Scientist: The target is a terminase large subunit gp17-like C-terminal domain-containing protein from Alphaproteobacteria, or possibly one domain of it.

Target sequence: MQELVQQGEDLILPCSDPAVAVVKGFRRFIVGQDIAQAKDRNAIAVIKDERVPEWVGSTQQLGPRRREVVKVQYLPHMSYADLAQVTRNLMRDPTIAGRSYLAIDAGGVGRAYADLLNDRSVLHTRVTITGGENENEHKERSLTYNSVGKVRLLSMLNSALHVGDLTLGAIAMRDELTQELEAFEAEITAAGRMKIDGGTDFSHSDAAIALALAYWLSDHRTIGACIGETPLKGYW

Starting minibinder sequence: MSDMSREEKLERLKEILAKFIDGRGSQALYEEMEELVEDTDDEQLEKPSEVVTRFALKEQGLLDVTAEELAEQGREVLR

In silico complex, binder last:
Amino acid sequence: MQELVQQGEDLILPCSDPAVAVVKGFRRFIVGQDIAQAKDRNAIAVIKDERVPEWVGSTQQLGPRRREVVKVQYLPHMSYADLAQVTRNLMRDPTIAGRSYLAIDAGGVGRAYADLLNDRSVLHTRVTITGGENENEHKERSLTYNSVGKVRLLSMLNSALHVGDLTLGAIAMRDELTQELEAFEAEITAAGRMKIDGGTDFSHSDAAIALALAYWLSDHRTIGACIGETPLKGYW
Amino acid sequence: MSDMSREEKLERLKEILAKFIDGRGSQALYEEMEELVEDTDDEQLEKPSEVVTRFALKEQGLLDVTAEELAEQGREVLR
Repeated sequence: MQELVQQGEDLILPCSDPAVAVVKGFRRFIVGQDIAQAKDRNAIAVIKDERVPEWVGSTQQLGPRRREVVKVQYLPHMSYADLAQVTRNLMRDPTIAGRSYLAIDAGGVGRAYADLLNDRSVLHTRVTITGGENENEHKERSLTYNSVGKVRLLSMLNSALHVGDLTLGAIAMRDELTQELEAFEAEITAAGRMKIDGGTDFSHSDAAIALALAYWLSDHRTIGACIGETPLKGYW
Repeated sequence: MSDMSREEKLERLKEILAKFIDGRGSQALYEEMEELVEDTDDEQLEKPSEVVTRFALKEQGLLDVTAEELAEQGREVLR
């Protein structure tokens, strides 16, 4: 029986035959987190991002890249300290701990939360979500940070889901996530980039934002030079 | 944490640093690094961990440095 094994950071199909070149794939989990102010809900989303080795005849080949949403969850309101602890526990869960990465919305009050993640040695990428449609890397004094417009962020997610670059797994929140995404599309369609008179769509974008952050990071965080044949290219 | 010699700790810290240079760093590797350097004053053990920490700071937007500049700093420590 040939079974996939996570060996360090690599995903392999073990083979004792020295004539067979064992191919190294990857499996990583990208966590996105939208952090609510006041009494709004927090949200997390998890994407499994992988290229799985496959047998083709007597040789191994690296399969296509697949990104699958494996978790979307609203979290109840809680203190930032409790949320940081819940998040630390998630990032250490054995099912994802081998290769996991976290993106958070660090705009506004998110900075305070991010500092609590640092107190707990939780690695993360800080993203500032703006009202525009652009994606930029900014310098402010001696600091560099990522910013991305909300419309761009959600449009990237919708496009990925539409063309199959990202697929939904068997998640309990499929209907709620779909409703958030449909509301966003309605806003864009009706206005031609003008805003819909607004209410409930804003309060229910939290899961879509969390997922969009996870997708954004999966697209911006390098997989590593030893996967594939090209030297490291990406941002990072 | 197993009982490791100083040389074994240094070798492992360099392996962890190489993973971060290659874009394959992770939360688990970062935590392992912190355990390896816990309660030490040893400058040789601190050098690789300092560069790993700089990778984390760059991701947070707290360090004005490019990924290639950090990778080169790391490669110098690995030499």

How does this 79-residue binder sit?

Colleague: Its first two helices and the loop between them lie against target residues E9, D10, R92, Y101 and S121 to L123. Its third helix reaches the target strand from H124 to R126. All the complexes are models, and every binding outcome is a prediction drawn from them. Each variant is compared with the reference, the best design so far.

Scientist: What does A56F do in the binder's third helix?

Colleague: Predicted affinity decreases. The alanine only grazes target L123, and with phenylalanine there is no reliable pose. The ring may be too bulky for that space. The starting design remains the reference.

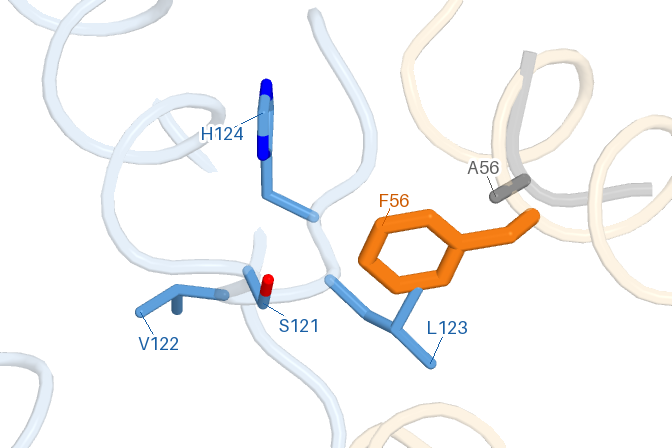
A56F overlaid on the earlier pose near target S121 to H124, with the old side chain gray, the new one orange and target residues blue. Dashes in these pictures mark polar contacts in a single prediction; only those that persist from model to model count as bonds in the text.

Scientist: And E31N, in the second helix?

Colleague: Predicted affinity rises sharply, and this becomes the reference. The glutamate forms a salt bridge with target R92, while the shorter, neutral asparagine simply rests against it. Elsewhere, binder Q27 gains packing on target L123, and binder E59 loses a backbone hydrogen bond with target R126. These shifts don't readily explain so large a gain.

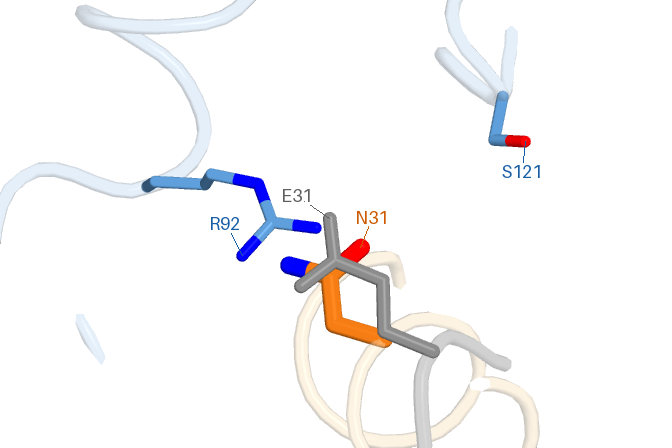
E31N beside target R92 and S121.

Scientist: How does Q27E fare, in the same helix?

Colleague: It brings a large fall in predicted affinity. The glutamine packs against target V122 and L123 and hydrogen-bonds to the backbone of S121 and L123. Glutamate yields no dependable pose. It has a similar shape but lacks the amide's hydrogen-bond donor, which probably matters here, so Q27 stays.

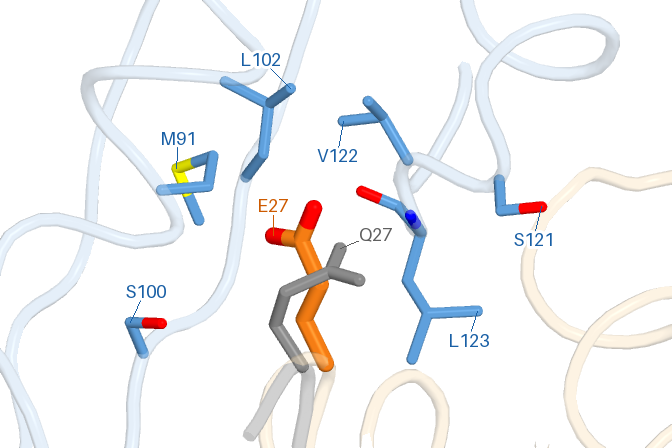
Q27E overlaid on the earlier pose near target M91, S100 and S121 to L123.

Scientist: What about R24S, in the loop after the first helix?

Colleague: Predicted affinity falls steeply, so the arginine is kept. It forms a salt bridge with target D10, despite the nearby positive charge of target R99. The serine variant cannot be placed with confidence, plausibly because it has neither the reach nor the charge to pair with D10.

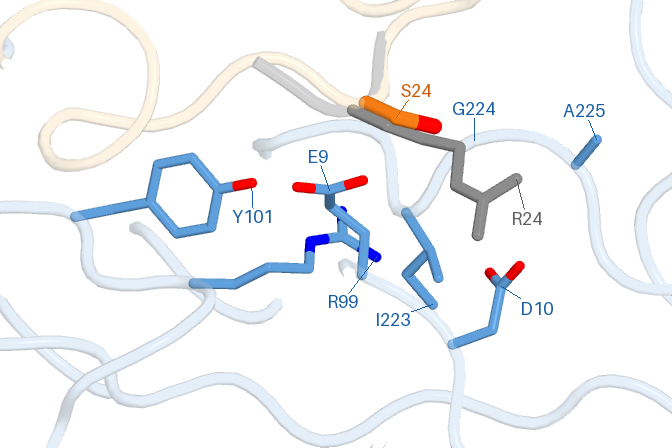
R24S overlaid on the earlier pose near target E9, D10, R99 and Y101.

Scientist: What happens with E59D, in the third helix?

Colleague: There is a large decrease in predicted affinity. The glutamate hydrogen-bonds to target T125 and lies against target R221, forming a salt bridge. Aspartate keeps the charge, yet the pose becomes uncertain. Being one carbon shorter, it may not reach those partners. E59 is retained.

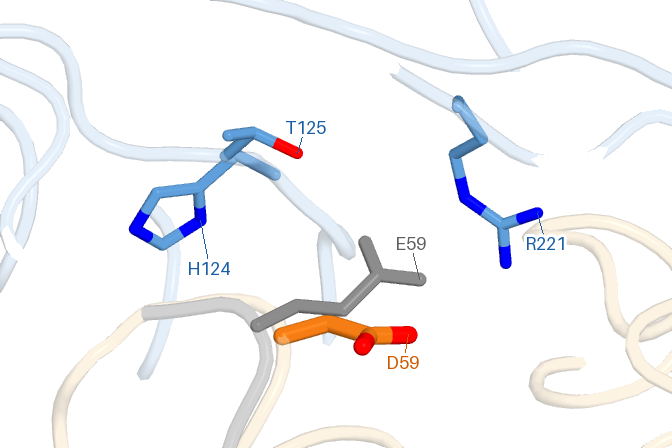
E59D overlaid on the earlier pose near target H124, T125 and R221.

Scientist: Suppose position 31 changes again, with N31K?

Colleague: Predicted affinity drops heavily. Asparagine sits against target R92, whereas the lysine variant has no trustworthy pose. Repulsion between two positive side chains is a likely cause, since both the neutral and the acidic residue allow binding in the models. N31 stays.

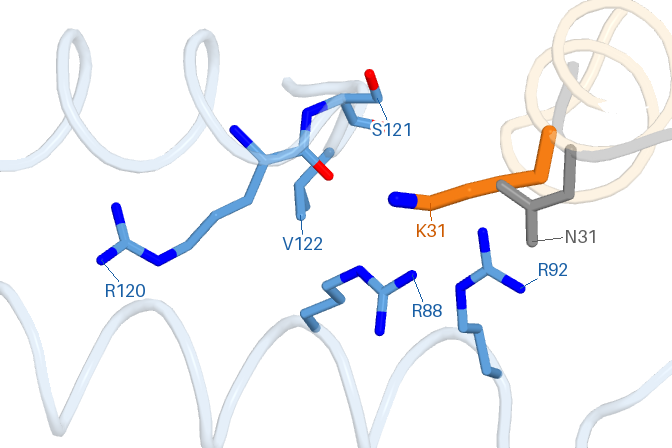
N31K overlaid on the earlier pose near target R88, R92 and R120.

Scientist: And L29P, early in the second helix?

Colleague: Predicted affinity increases, making this the new reference. Leucine packs against target E9, which proline hardly reaches. Elsewhere, the backbone of binder G25 gains a hydrogen bond to target R221, and binder E34 settles against target S121. Binder D64 shifts its hydrogen bond with target S142 to that residue's backbone. Proline often suits a helix's first turn, so it may help by steadying the preceding loop.

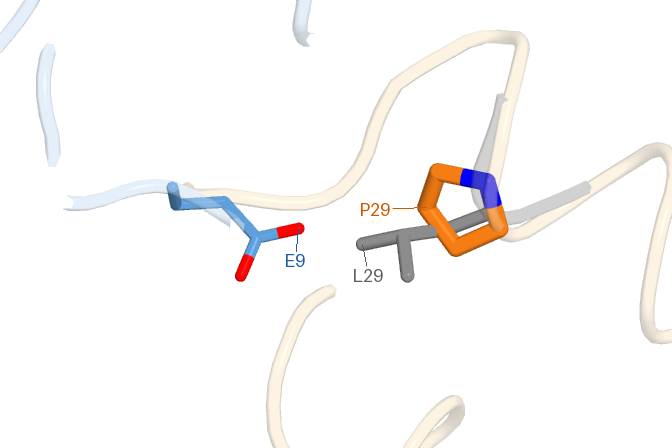
L29P beside target E9.

Scientist: What does E50H do in the third helix?

Colleague: Predicted affinity is essentially unchanged. Neither side chain makes a lasting contact with the target, which fits the lack of effect. The substitution is not carried forward.

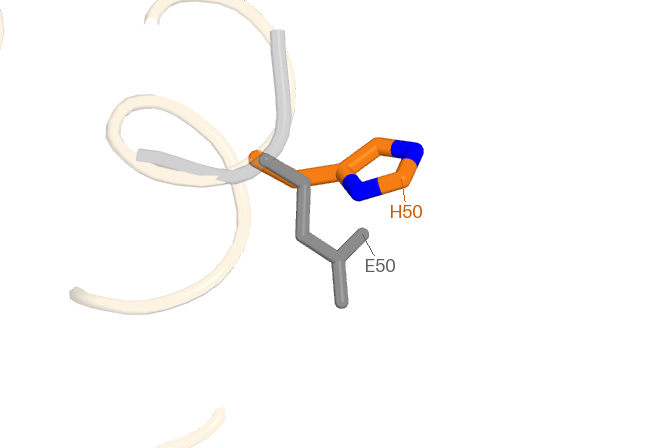
E50H, with no target residue close enough to draw.

Scientist: How about D22V, at the end of the first helix?

Colleague: It leaves predicted affinity about level. Aspartate just brushes target G224, A225 and C226. Valine packs against A225 and makes a backbone-to-backbone hydrogen bond with it, while binder E34 loses its packing on target S121. The new contacts bring no net gain, so D22 remains.

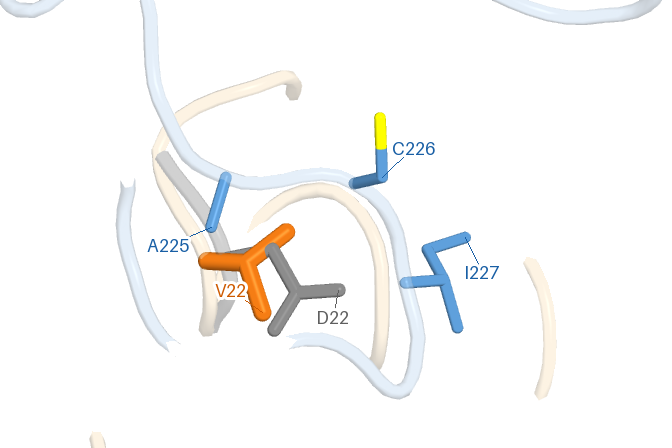
D22V beside target A225, C226 and I227.

Scientist: And D22N?

Colleague: Again, predicted affinity holds steady. Asparagine skims the same three target residues as aspartate, and binder D64 loses its hydrogen bond to the backbone of target S142. Acidic, neutral polar and hydrophobic side chains all seem acceptable at position 22. The reference stands.

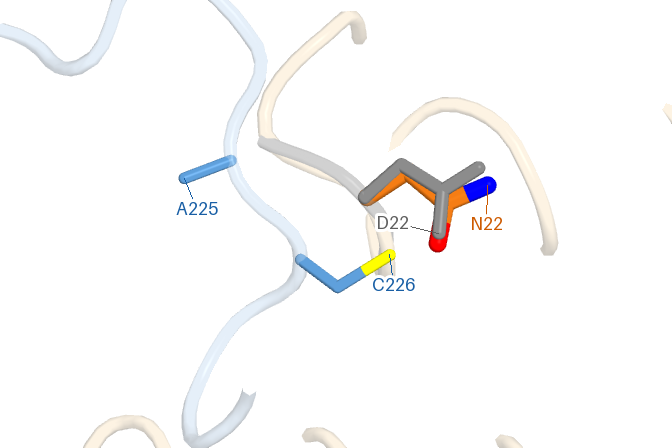
D22N beside target A225 and C226.

Scientist: What comes of Q27S?

Colleague: Predicted affinity decreases greatly. In this reference, the glutamine has a backbone-to-backbone hydrogen bond with target S100, as well as its bonds and packing along S121 to L123. With serine, no convincing pose emerges. Its hydroxyl can donate a hydrogen bond but is probably too short to reach that stretch. Q27 is kept.

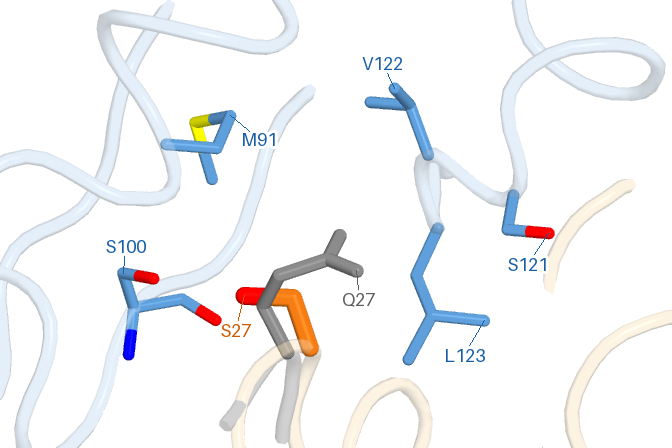
Q27S overlaid on the earlier pose near target M91, S100 and S121 to L123.

Scientist: What about L62E, in the loop after the third helix?

Colleague: Predicted affinity rises, and the variant takes over as the reference. Leucine makes only glancing contact with target R126 and L143. Glutamate packs against R126 and forms salt bridges with both it and target R111. A negative charge appears to suit this pair of arginines better than a hydrocarbon does.

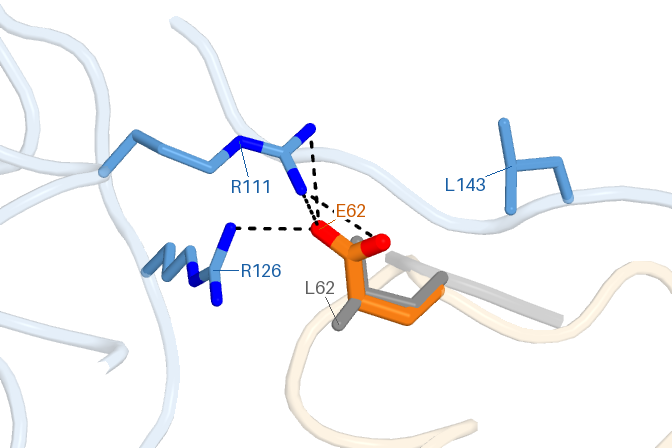
L62E beside target R111, R126 and L143.

Scientist: Back at position 56, how does A56V fare?

Colleague: There is no real change in predicted affinity. Valine packs against target L123, which alanine only grazes. Binder D64 gains a hydrogen bond to target S142, but binder Q27 loses its packing on target V122. The site seems to have room for valine, though not for phenylalanine. A56 stays.

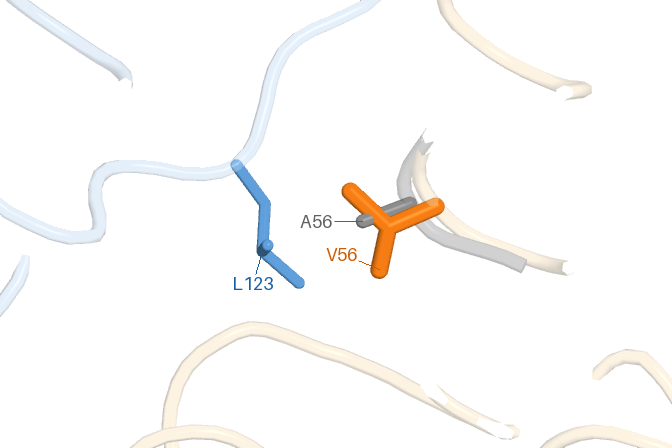
A56V beside target L123.

Scientist: And Q60L, in the third helix?

Colleague: Predicted affinity falls. Glutamine hydrogen-bonds to target N118 and R126 and packs against H124 and R126, but leucine keeps only the H124 contact. Binder F20, Q27 and E59 also lose contacts with target L123, S100 and T125, respectively. The amide probably helps seat the whole binder, and Q60 is retained.

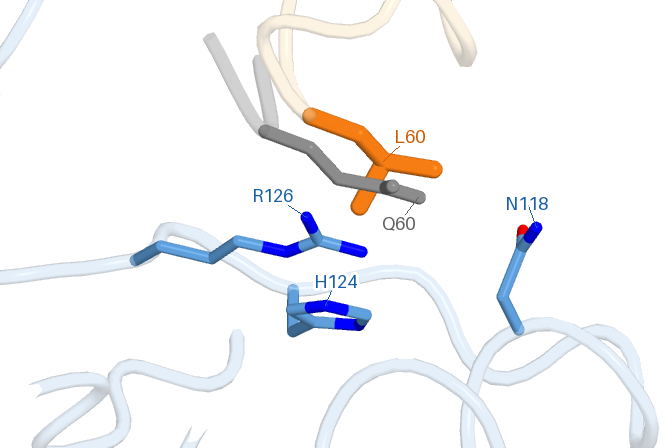
Q60L beside target N118, H124 and R126.

Scientist: What does Q27W give?

Colleague: A large decrease in predicted affinity. Tryptophan keeps the packing on target M91, V122 and L123 and the backbone bond with S100, and it also touches R92. However, the hydrogen bonds to the S121 and L123 backbone disappear. Binder N31 and E62 also lose their packing on target R92 and R126, respectively. Along with the glutamate and serine results, this suggests the site needs an amide at glutamine's reach, so Q27 stays.

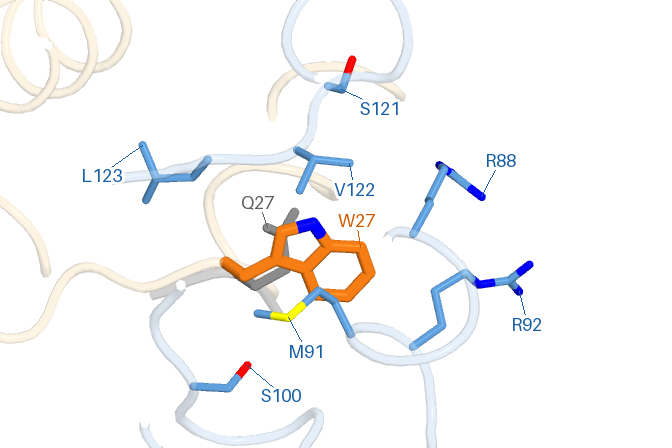
Q27W among target M91, R92, S100 and S121 to L123.

Scientist: What if N31E restores the original residue?

Colleague: Predicted affinity stays about the same. Asparagine now hydrogen-bonds to target R92, and glutamate swaps that for a salt bridge, with both packing against it. Binder Q27, E62 and D64 each lose some packing. Asparagine's large earlier advantage doesn't recur alongside P29 and E62, so it seems to depend on the rest of the binder. The reference keeps N31.

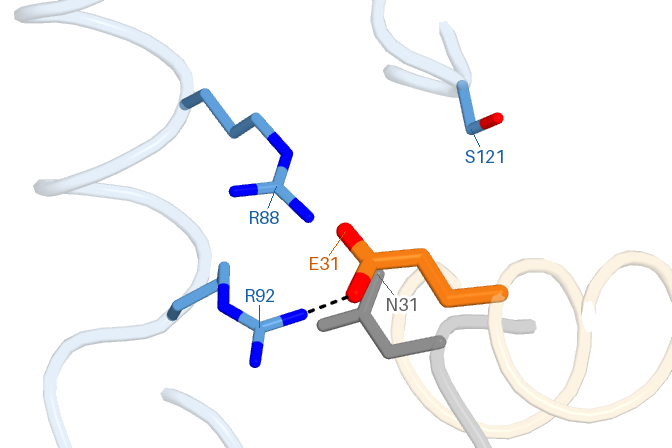
N31E beside target R88, R92 and S121.

Scientist: How about K19E, in the first helix?

Colleague: Predicted affinity hardly moves. Lysine forms a salt bridge with target E9, while glutamate keeps the packing but puts two negative charges together. The backbone of binder R24 gains a hydrogen bond to target Y101. That may compensate, or the salt bridge may be worth little. K19 remains.

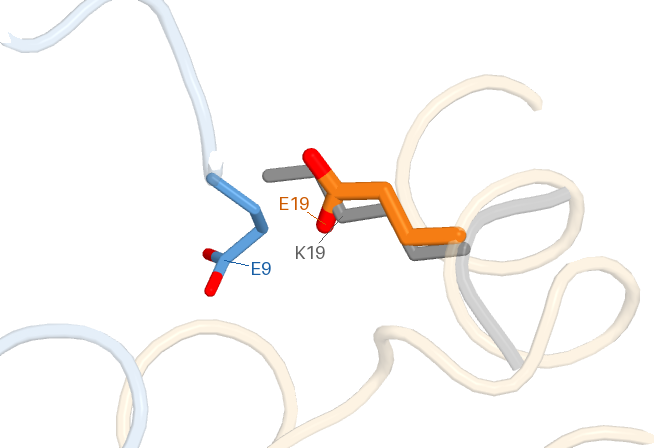
K19E beside target E9.

Scientist: And E62A?

Colleague: Predicted affinity falls a long way, and the binder takes a different pose. The salt bridges to target R111 and R126 are gone. Alanine instead packs against target H124, with its backbone hydrogen-bonding to N118 and R126. Since uncharged leucine is tolerated here, the loss of side-chain size may matter along with the loss of charge. E62 stays.

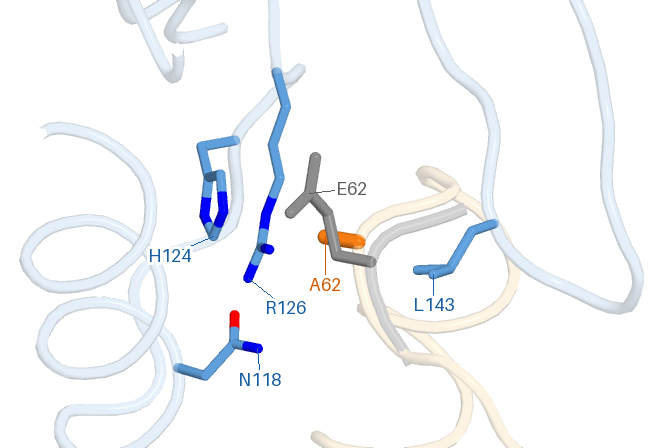
E62A near target N118, H124, R126 and L143, with the old binder overlaid on the new pose.

Scientist: Which design comes out best overall?

Colleague: The one carrying L29P, E31N and L62E. Its predicted affinity is far higher than the starting design's, and its interface is modeled with confidence.

Final sequence: MSDMSREEKLERLKEILAKFIDGRGSQAPYNEMEELVEDTDDEQLEKPSEVVTRFALKEQGELDVTAEELAEQGREVLR

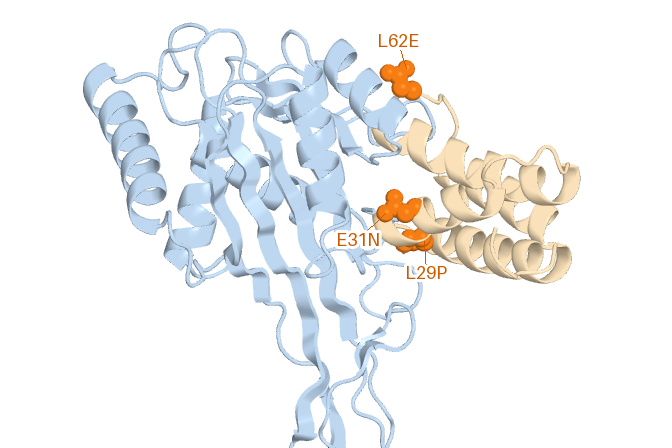
The whole final complex, with the target pale blue, the binder pale orange and side chains that differ from the start shown as orange spheres.

Scientist: So what does this target want from a binder?

Colleague: The predictions favor glutamine at binder position 27 to hydrogen-bond with the backbone of target S121 and L123, and arginine at 24 to pair with target D10. They favor glutamate at 59 for target T125 and R221, glutamine at 60 for target N118 and R126, and glutamate at 62 for target R111 and R126. Proline suits position 29. Asparagine suits 31, facing target R92, although glutamate does about as well in the final background.

Binder positions 19, 22 and 50 tolerate the substitutions tried. The models argue against a positive charge at 31, a bulky ring at 56 and a hydrophobic replacement at 60. They also disfavor shortening the side chain at 24, 59 or 62, or replacing the glutamine at 27.